An arginine on an exposed strand stands out in this site, where it meets both a glutamate and another arginine from the binder. The target is a putative secreted protein from Actinophytocola, possibly just one domain of it, and the binder is a 126-residue nanobody. All structures and binding effects described here are predicted by computation, not measured in a laboratory.

Target sequence: MTLALPENPATGFRWRLTSPLAVVSDEYFPSGTAPGGAGERVFVLLVAAAGRHEVLAELTRPWESTVKDVRTFVVDAS

Starting nanobody sequence: QVQLVESGGGLVQAGGSLRLSCAASGRTSSLIAMGWFRQAPGKEREIVGAIVFGFGRTYYADSVRGRVTISRDYAQNTVYLQMNSLKPEDTAVYYCAALEGSDEVRVGDEDYYNYWGQGTQVTVSS

Here is the predicted structure of the unmutated complex.
């Protein structure tokens, strides 16, 4: 399962996942040629168990308690 | 199928505190989050904050950060908004809203919220 989330690393904000599913890949892909431009952070999750899984994504900085964006993902695996 | 009822609004002096309650009833098992929104006279409705049930994580708008706390009681069907250091600009109708799980949801975006209460007025006098 793949999650693609908009991120601009020049701002210092980075997506943090809270996931019951193992994260097998975490990579950043720029969307343009301009330095400091926004792109996407792409997570690949292993869906090995059946059932309903909830994944929380929070856009944060390590040195701040501020959460700038919050998204949830529901994965129903049979 | 979910009904939300807000309570606890009223008139409060600047610098004061107020706690709002939102009781959820009906088919609440599908809910993954509840949020508080507010609409001041002549302004667009905006998020105040939200709580994500499965993780116990809270989110707060910058305009209220450090002054509000969202909590969920032991009964699981009531969410509170504790507001401290209130300012006249906090005057608004406060709405409780609830969000059902789906593929991707943006917790801070009112368009993702499925159920809404009727609102409770909070007035902060200077």
């Amino acid at each position: 399962m793949t999650l693609a989330l908009p991120e601009n690393p020049a701002t210092g904000f980075r997506w943090r996942l809270t996931s019951p599913l193992a994260v097998v890949s975490d990579e950043y892909f720029p969307s343009g040629t301009a330095p400091g431009g926004a792109g996407e952070r792409v997570f690949v999750l292993l869906v090995a168990a059946a059932g309903r899984h909830e994944v929380l994504a929070e856009l944060t900085r390590p040195w701040e308690s501020t959460v700038k964006d919050v998204r949830t993902f529901v994965v129903d695996a049979s | 199928q979910v009904q939300l009822v807000e309570s606890g609004g009223g008139l409060v002096q600047a610098g004061g505190s107020l706690r709002l309650s939102c009781a959820a009833s009906g088919r609440t098992s599908s809910l993954i989050a509840m949020g508080w929104f507010r609409q001041a006279p002549g302004k667009e409705r905006e998020i105040v904050g939200a709580i994500v049930f499965g993780f116990g994580r809270t989110y707060y708008a910058d305009s209220v950060r450090g002054r509000v706390t969202i909590s969920r009681d032991y009964a699981q069907n009531t969410v509170y908004l504790q507001m401290n250091s209130l300012k006249p600009e906090d005057t608004a109708v406060y709405y409780c809203a609830a969000l059902e799980g789906s593929d991707e949801v943006r917790v801070g975006d009112e368009d993702y919220y499925n159920y809404w209460g009727q609102g409770t007025q909070v007035t902060v006098s200077s």

Numbering is sequential along each chain and follows no antibody scheme. The arginine in question is target R71. In the starting design, the binder's CDR3 runs alongside its strand, making backbone hydrogen bonds to target V70, T72 and V74, while binder E104 forms a salt bridge with R71. CDR2 covers a neighboring patch around target T18, L56 and E58. Each variant adds one mutation to the incumbent, the best design so far, and is compared with it.

The first mutation is G to S at position 101, in CDR3, where the glycine only grazes target R52 and V74. Against the target, this variant is predicted to perform on par with the incumbent. The serine makes a hydrogen bond to target R52, but binder S102 loses its backbone hydrogen bond to V74. The gain and the loss may cancel, and the glycine stays.

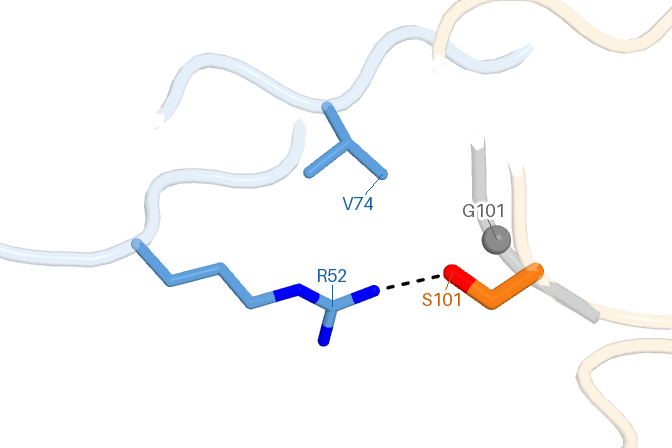
Close-up of G to S at position 101 with target R52 and V74, showing the old side chain in gray, the new one in orange and the target's residues in blue. These views use one predicted model apiece and draw its polar contacts as dashes; a bond that most other predictions lack is treated as absent in the text.

In CDR1, I to V at position 32 shortens a side chain that rests on target T72. Modelling suggests better binding to the target. The valine only brushes target R52, E54 and T72, while binder V105 now packs against T72. Removing one carbon probably gives CDR3 room to settle against the strand. V32 is carried forward in the new incumbent.

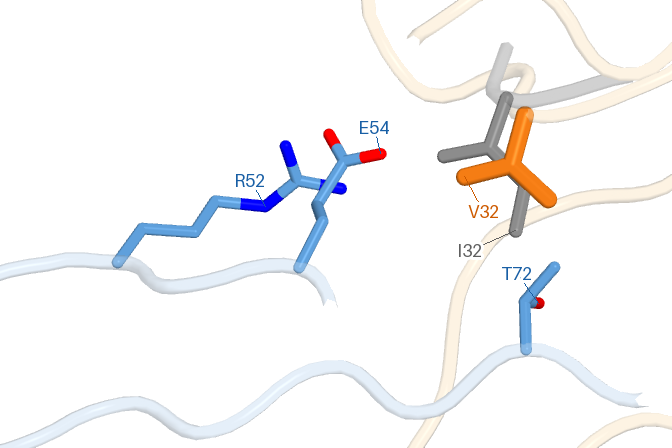
Close-up of I to V at position 32, with target R52, E54 and T72.

D to P at position 103 alters a CDR3 residue whose backbone hydrogen-bonds to target V74. In this variant, the binder's predicted hold on the target is weaker. The backbone bond survives, and binder R57 picks up a hydrogen bond to target T18, so the contacts do not explain the drop. Proline's ring may restrict the loop unfavorably. The aspartate is retained.

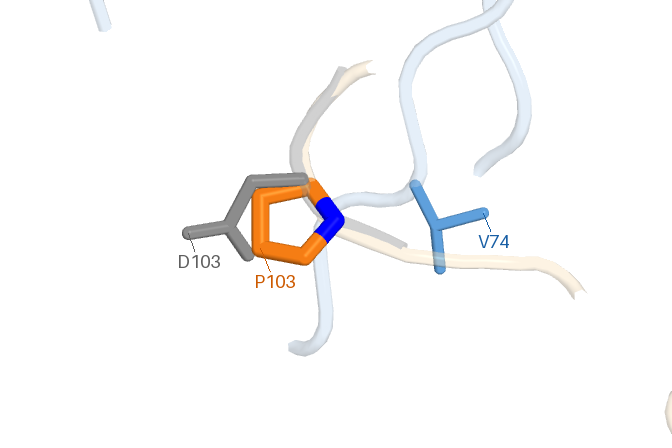
Close-up of D to P at position 103, with target V74.

V to Y at position 105 replaces a CDR3 residue that meets target T72 through both a backbone hydrogen bond and side-chain packing. With tyrosine in place, predicted binding falls steeply. No reliable bound arrangement emerges, so there are no new contacts to inspect. The space beside T72 is probably too tight for an aromatic ring, and the valine stays.

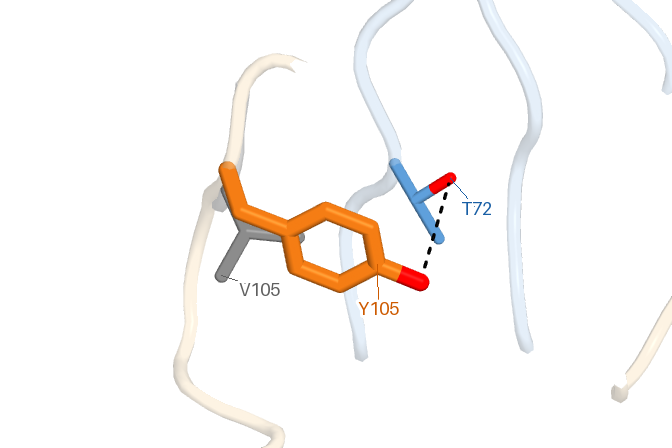
Close-up of V to Y at position 105, with target T72.

S to G at position 102 removes the side chain from a CDR3 residue that hydrogen-bonds to target V74 through its backbone. The mutation leaves the modelled binder about as sticky toward the target as before. Glycine makes the same bond, and binder E104 gains packing against target R71. A main-chain contact needs no side chain, which likely explains the tolerance. The incumbent keeps its serine.

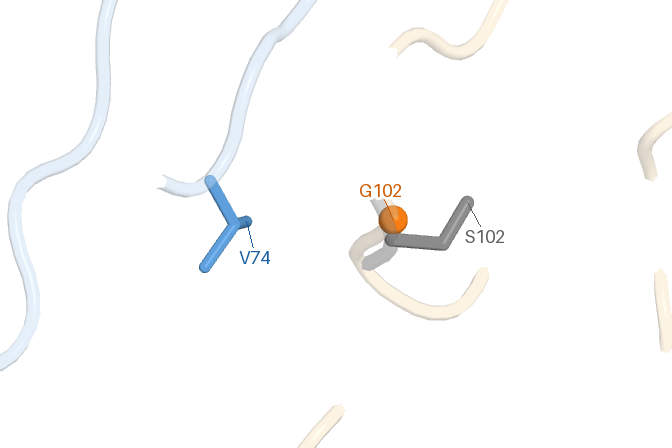
Close-up of S to G at position 102, with target V74.

In CDR2, V to A at position 52 trims a valine that, in the incumbent, makes only light contact with target T72. Given this mutation, the variant is expected to fall far short of the incumbent in binding the target. The alanine just reaches target L56. Such slight contacts cannot account for so large a loss; the valine may instead support the shape of the binder's own loops. It is kept.

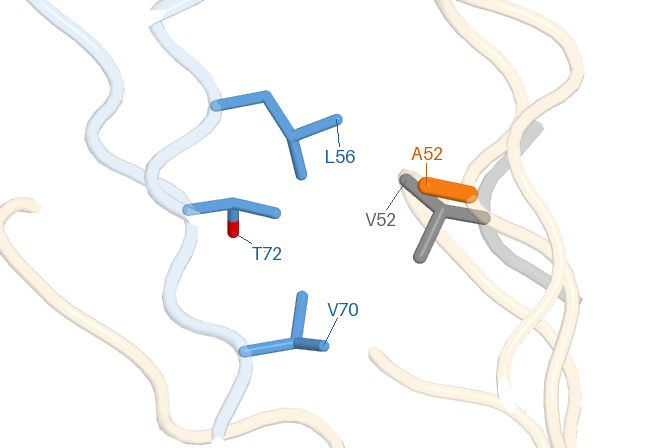
Close-up of V to A at position 52, with target L56, V70 and T72.

G to Y at position 101 puts a large ring where the incumbent's glycine skims target V74. Against the target, this variant is predicted to perform far worse than the incumbent. The tyrosine packs against target R52, E54 and V74 and hydrogen-bonds to E54, and binder R57 gains a hydrogen bond to T18. However, binder S102 loses its backbone bond to V74, and V105 no longer packs against T72. Serine here cost only the first of these, so the ring probably displaces more of CDR3 than its new contacts can pay for. The glycine remains.

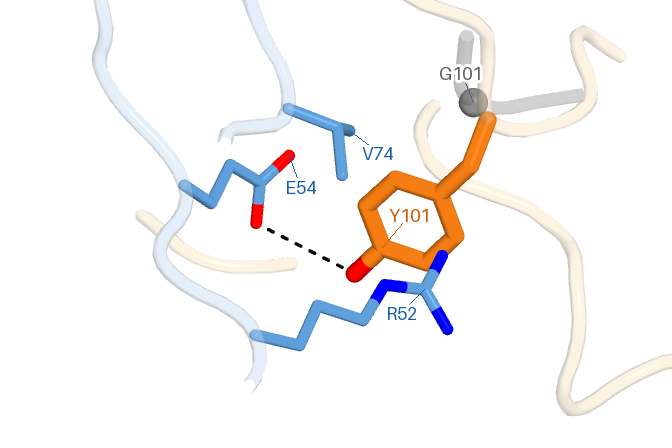
Close-up of G to Y at position 101, with target R52, E54 and V74.

V to M at position 52 gives a longer, flexible side chain to the CDR2 residue lightly touching target T72. Modelling suggests much poorer binding to the target, and the complex cannot be placed with confidence. Since alanine and methionine both fare badly, the position seems to need valine's compact, branched shape as well as its hydrophobicity. The incumbent stands.

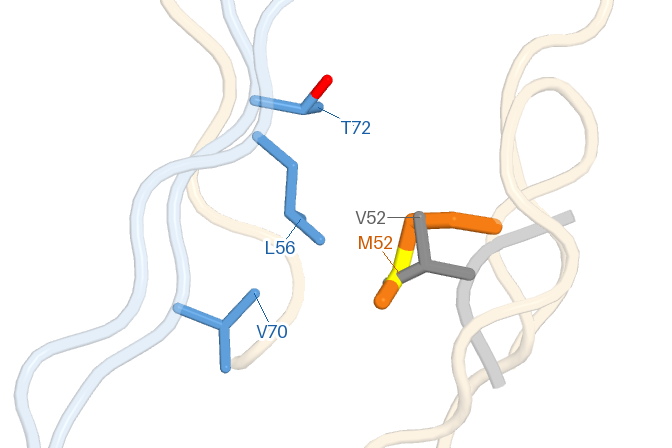
Close-up of V to M at position 52, with target L56, V70 and T72.

In CDR3, R to L at position 106 replaces an arginine that lies against target R71, bringing two positive charges close together. In this variant, the binder's predicted hold on the target is far weaker, and no dependable pose is found. Arginines can stack despite their like charges, and a shorter, branched, nonpolar leucine may be a poor substitute in such polar surroundings. The arginine stays.

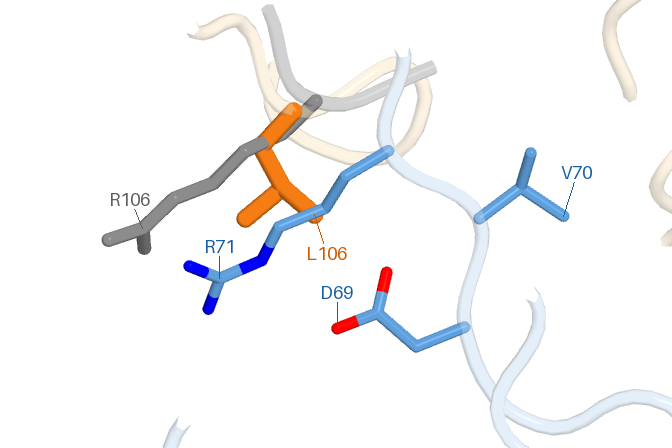
Close-up of R to L at position 106, with target D69, V70 and R71.

Y to L at position 59 changes a CDR2 residue that sits against target V67 and V70. With leucine in place, predicted binding stays about level. The leucine covers the same two valines, while binder V52 gains packing against target L56 and binder R57 against E58. Hydrophobic cover appears to be enough here, with or without a ring. The tyrosine is retained.

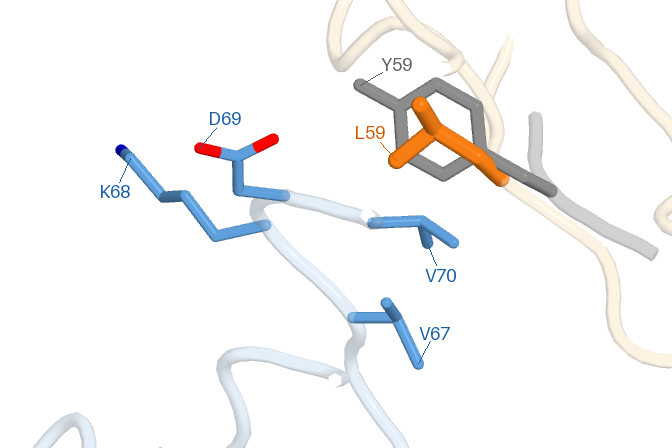
Close-up of Y to L at position 59, with target V67, K68, D69 and V70.

G to F at position 108 adds a ring to a CDR3 position that has only glancing contact with target V70. The mutation renders the modelled binder stickier toward the target. The phenylalanine packs against target K68, D69 and V70, and binder R57 gains a hydrogen bond to T18. The ring likely covers surface that glycine left open, including the nonpolar parts of the charged residues, without disturbing the strand pairing. The incumbent now carries both V32 and F108.

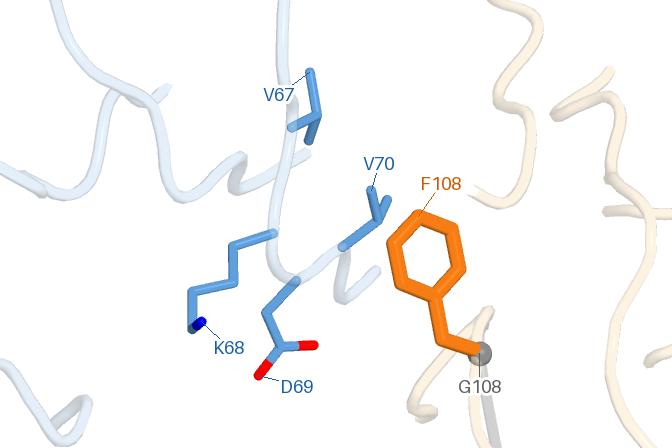
Close-up of G to F at position 108, with target V67, K68, D69 and V70.

F to Y at position 108 adds a hydroxyl to the ring lying on target K68, D69 and V70. Given this mutation, the variant is expected to roughly equal the incumbent in binding the target. The tyrosine keeps that packing, extends it to target V67 and hydrogen-bonds to the V67 backbone. The new bond may only repay the cost of taking the hydroxyl out of water. The phenylalanine stays.

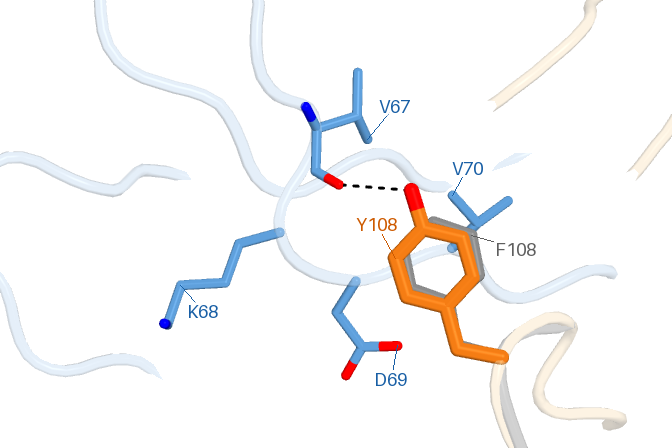
Close-up of F to Y at position 108, with target V67, K68, D69 and V70.

R to G at position 106 removes the side chain that lies along target R71. Against the target, this variant is predicted to perform worse than the incumbent. The glycine makes only faint contact with target V70 and R71. The like-charge pairing is gone, but so is the packing, which suggests that the arginine contributes more than any repulsion costs. It is kept.

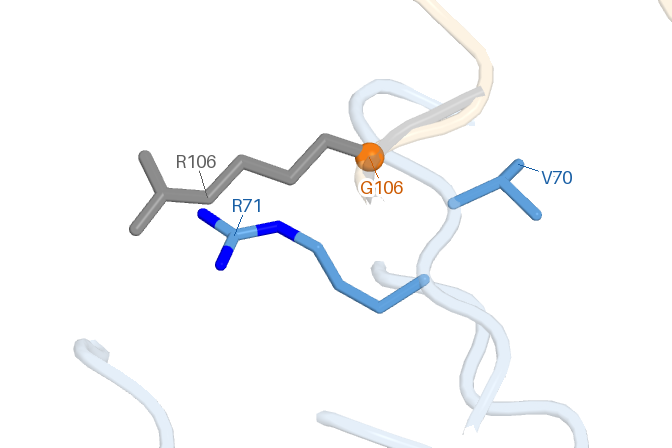
Close-up of R to G at position 106, with target V70 and R71.

R to N at position 106 sets a short, neutral, polar side chain in place of the same arginine beside target R71. Modelling suggests poorer binding to the target. The asparagine still packs against R71, so contact alone is evidently not enough. Arginine's reach, its positive charge or both may matter, and the incumbent is unchanged.

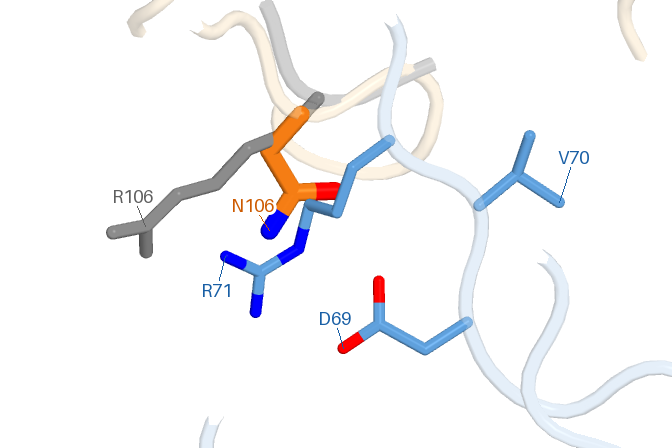
Close-up of R to N at position 106, with target D69, V70 and R71.

In CDR2, F to Y at position 55 modifies a ring that rests on target T18, E54, V55 and L56. In this variant, the binder's predicted hold on the target is essentially unchanged. The tyrosine still packs against T18, E54 and L56, loses the V55 contact and hydrogen-bonds to the backbone of E54. This looks like an even trade, with the shared ring doing most of the work. The phenylalanine remains.

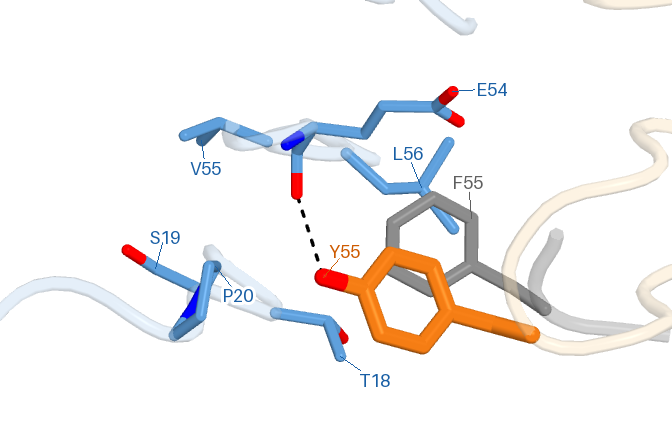
Close-up of F to Y at position 55, with target T18, S19, P20, E54, V55 and L56.

S to D at position 102 brings a negative charge to the CDR3 residue whose backbone pairs with target V74. With aspartate in place, predicted binding stays about level. The backbone hydrogen bond persists and no new contact appears. As with glycine, the side chain seems to matter little, and the serine is retained.

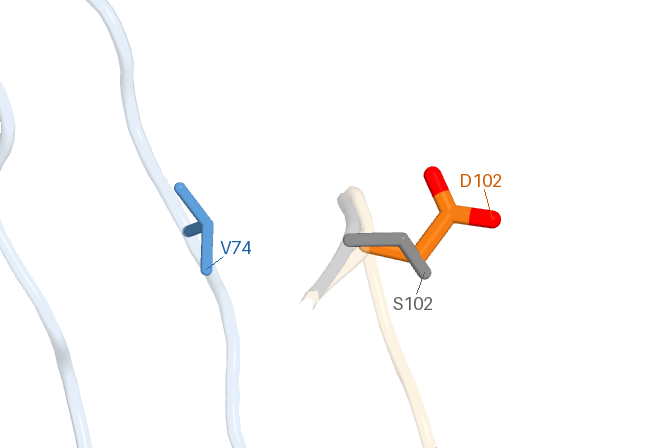
Close-up of S to D at position 102, with target V74.

F to W at position 108 enlarges the ring that covers target K68, D69 and V70. The mutation renders the modelled binder less sticky toward the target. The tryptophan only grazes those three residues and target V67. Its double ring probably cannot seat itself where the single ring of phenylalanine or tyrosine fits. F108 stays.

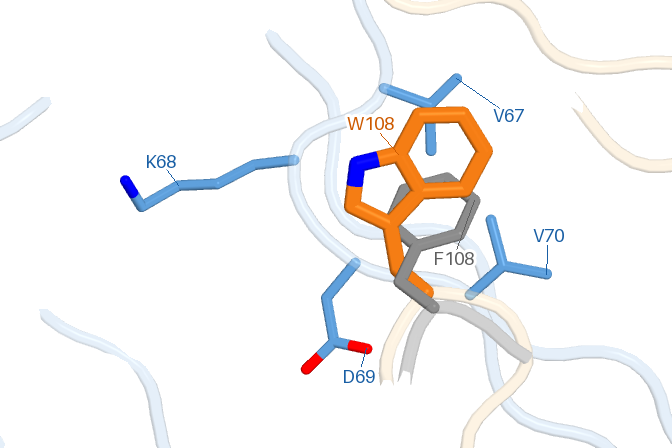
Close-up of F to W at position 108, with target V67, K68, D69 and V70.

V to I at position 105 adds one carbon to the residue that packs against target T72 and hydrogen-bonds to its backbone. Given this mutation, the variant is expected to fall short of the incumbent in binding the target. The isoleucine keeps the backbone bond but loses the packing. Together with the larger loss for tyrosine, this points to a space with little room beyond a valine, which is kept.

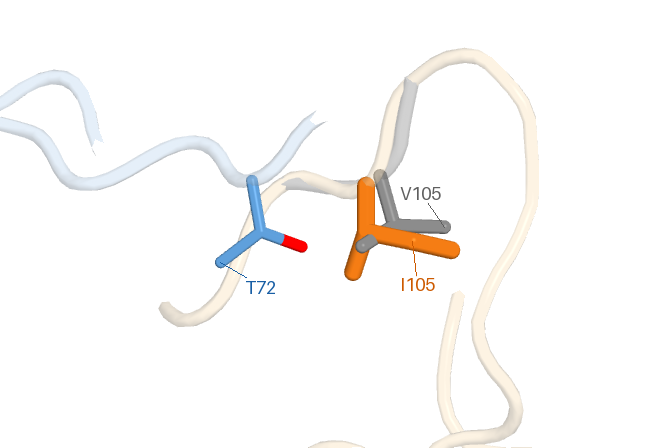
Close-up of V to I at position 105, with target T72.

R to D at position 106 reverses the charge of the binder residue lying against target R71. Against the target, this variant is predicted to perform far worse than the incumbent. The aspartate forms no salt bridge with R71, loses the packing and sits near the like-charged target D69. Binder R57 gains packing against E58, which does not make up the difference. Repulsion from D69 probably adds to the cost of losing arginine's long side chain, and R106 remains.

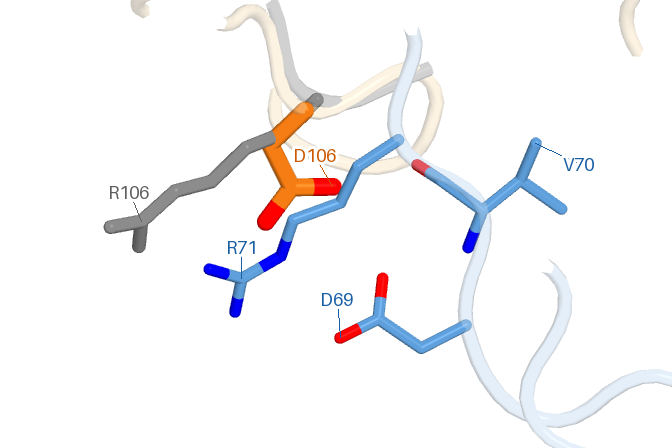
Close-up of R to D at position 106, with target D69, V70 and R71.

The best design overall carries two mutations, I to V at position 32 and G to F at position 108. It is predicted to bind far better than the starting design, and its interface is modelled with confidence.

Final nanobody sequence: QVQLVESGGGLVQAGGSLRLSCAASGRTSSLVAMGWFRQAPGKEREIVGAIVFGFGRTYYADSVRGRVTISRDYAQNTVYLQMNSLKPEDTAVYYCAALEGSDEVRVFDEDYYNYWGQGTQVTVSS

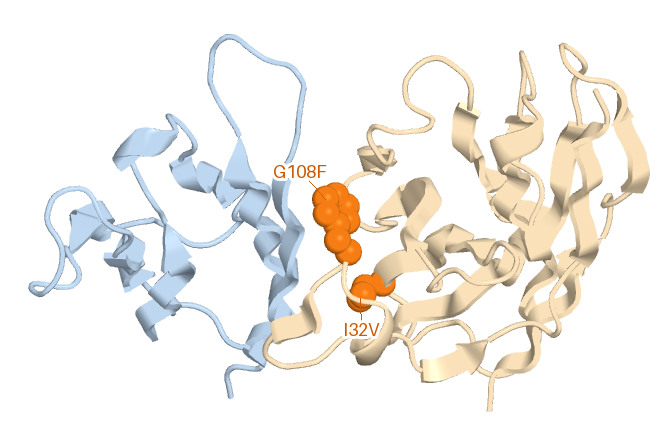
The whole final complex, with the target in pale blue, the binder in pale orange and the side chains that differ from the start as orange spheres.

For this target, the predictions favor a CDR3 that pairs closely with the exposed strand, with binder S102, V105 and V107 making backbone hydrogen bonds to target V74, T72 and V70. Along that stretch they favor a small residue at binder position 101, valine at 105, arginine at 106 and a single aromatic ring at 108, while 102 accepts serine, glycine or aspartate. Valine is also preferred at binder position 32, where it seems to leave room for V105, and at 52.

In CDR2, the predictions support phenylalanine or tyrosine at 55 over target T18, E54 and L56, and tyrosine or leucine at 59 over target V67 and V70. The salt bridges from binder R57 to target E58 and from binder E104 to target R71 persist in the final model, although no variant tests either residue.

The predictions disfavor a bulky ring at binder position 101, proline at 103, enlarging 105, shrinking or lengthening 52, and tryptophan at 108. They also disfavor replacing R106, especially with leucine or aspartate, despite the like charge beside it. Added contact is expected to help most where it fills open space and leaves the strand pairing intact.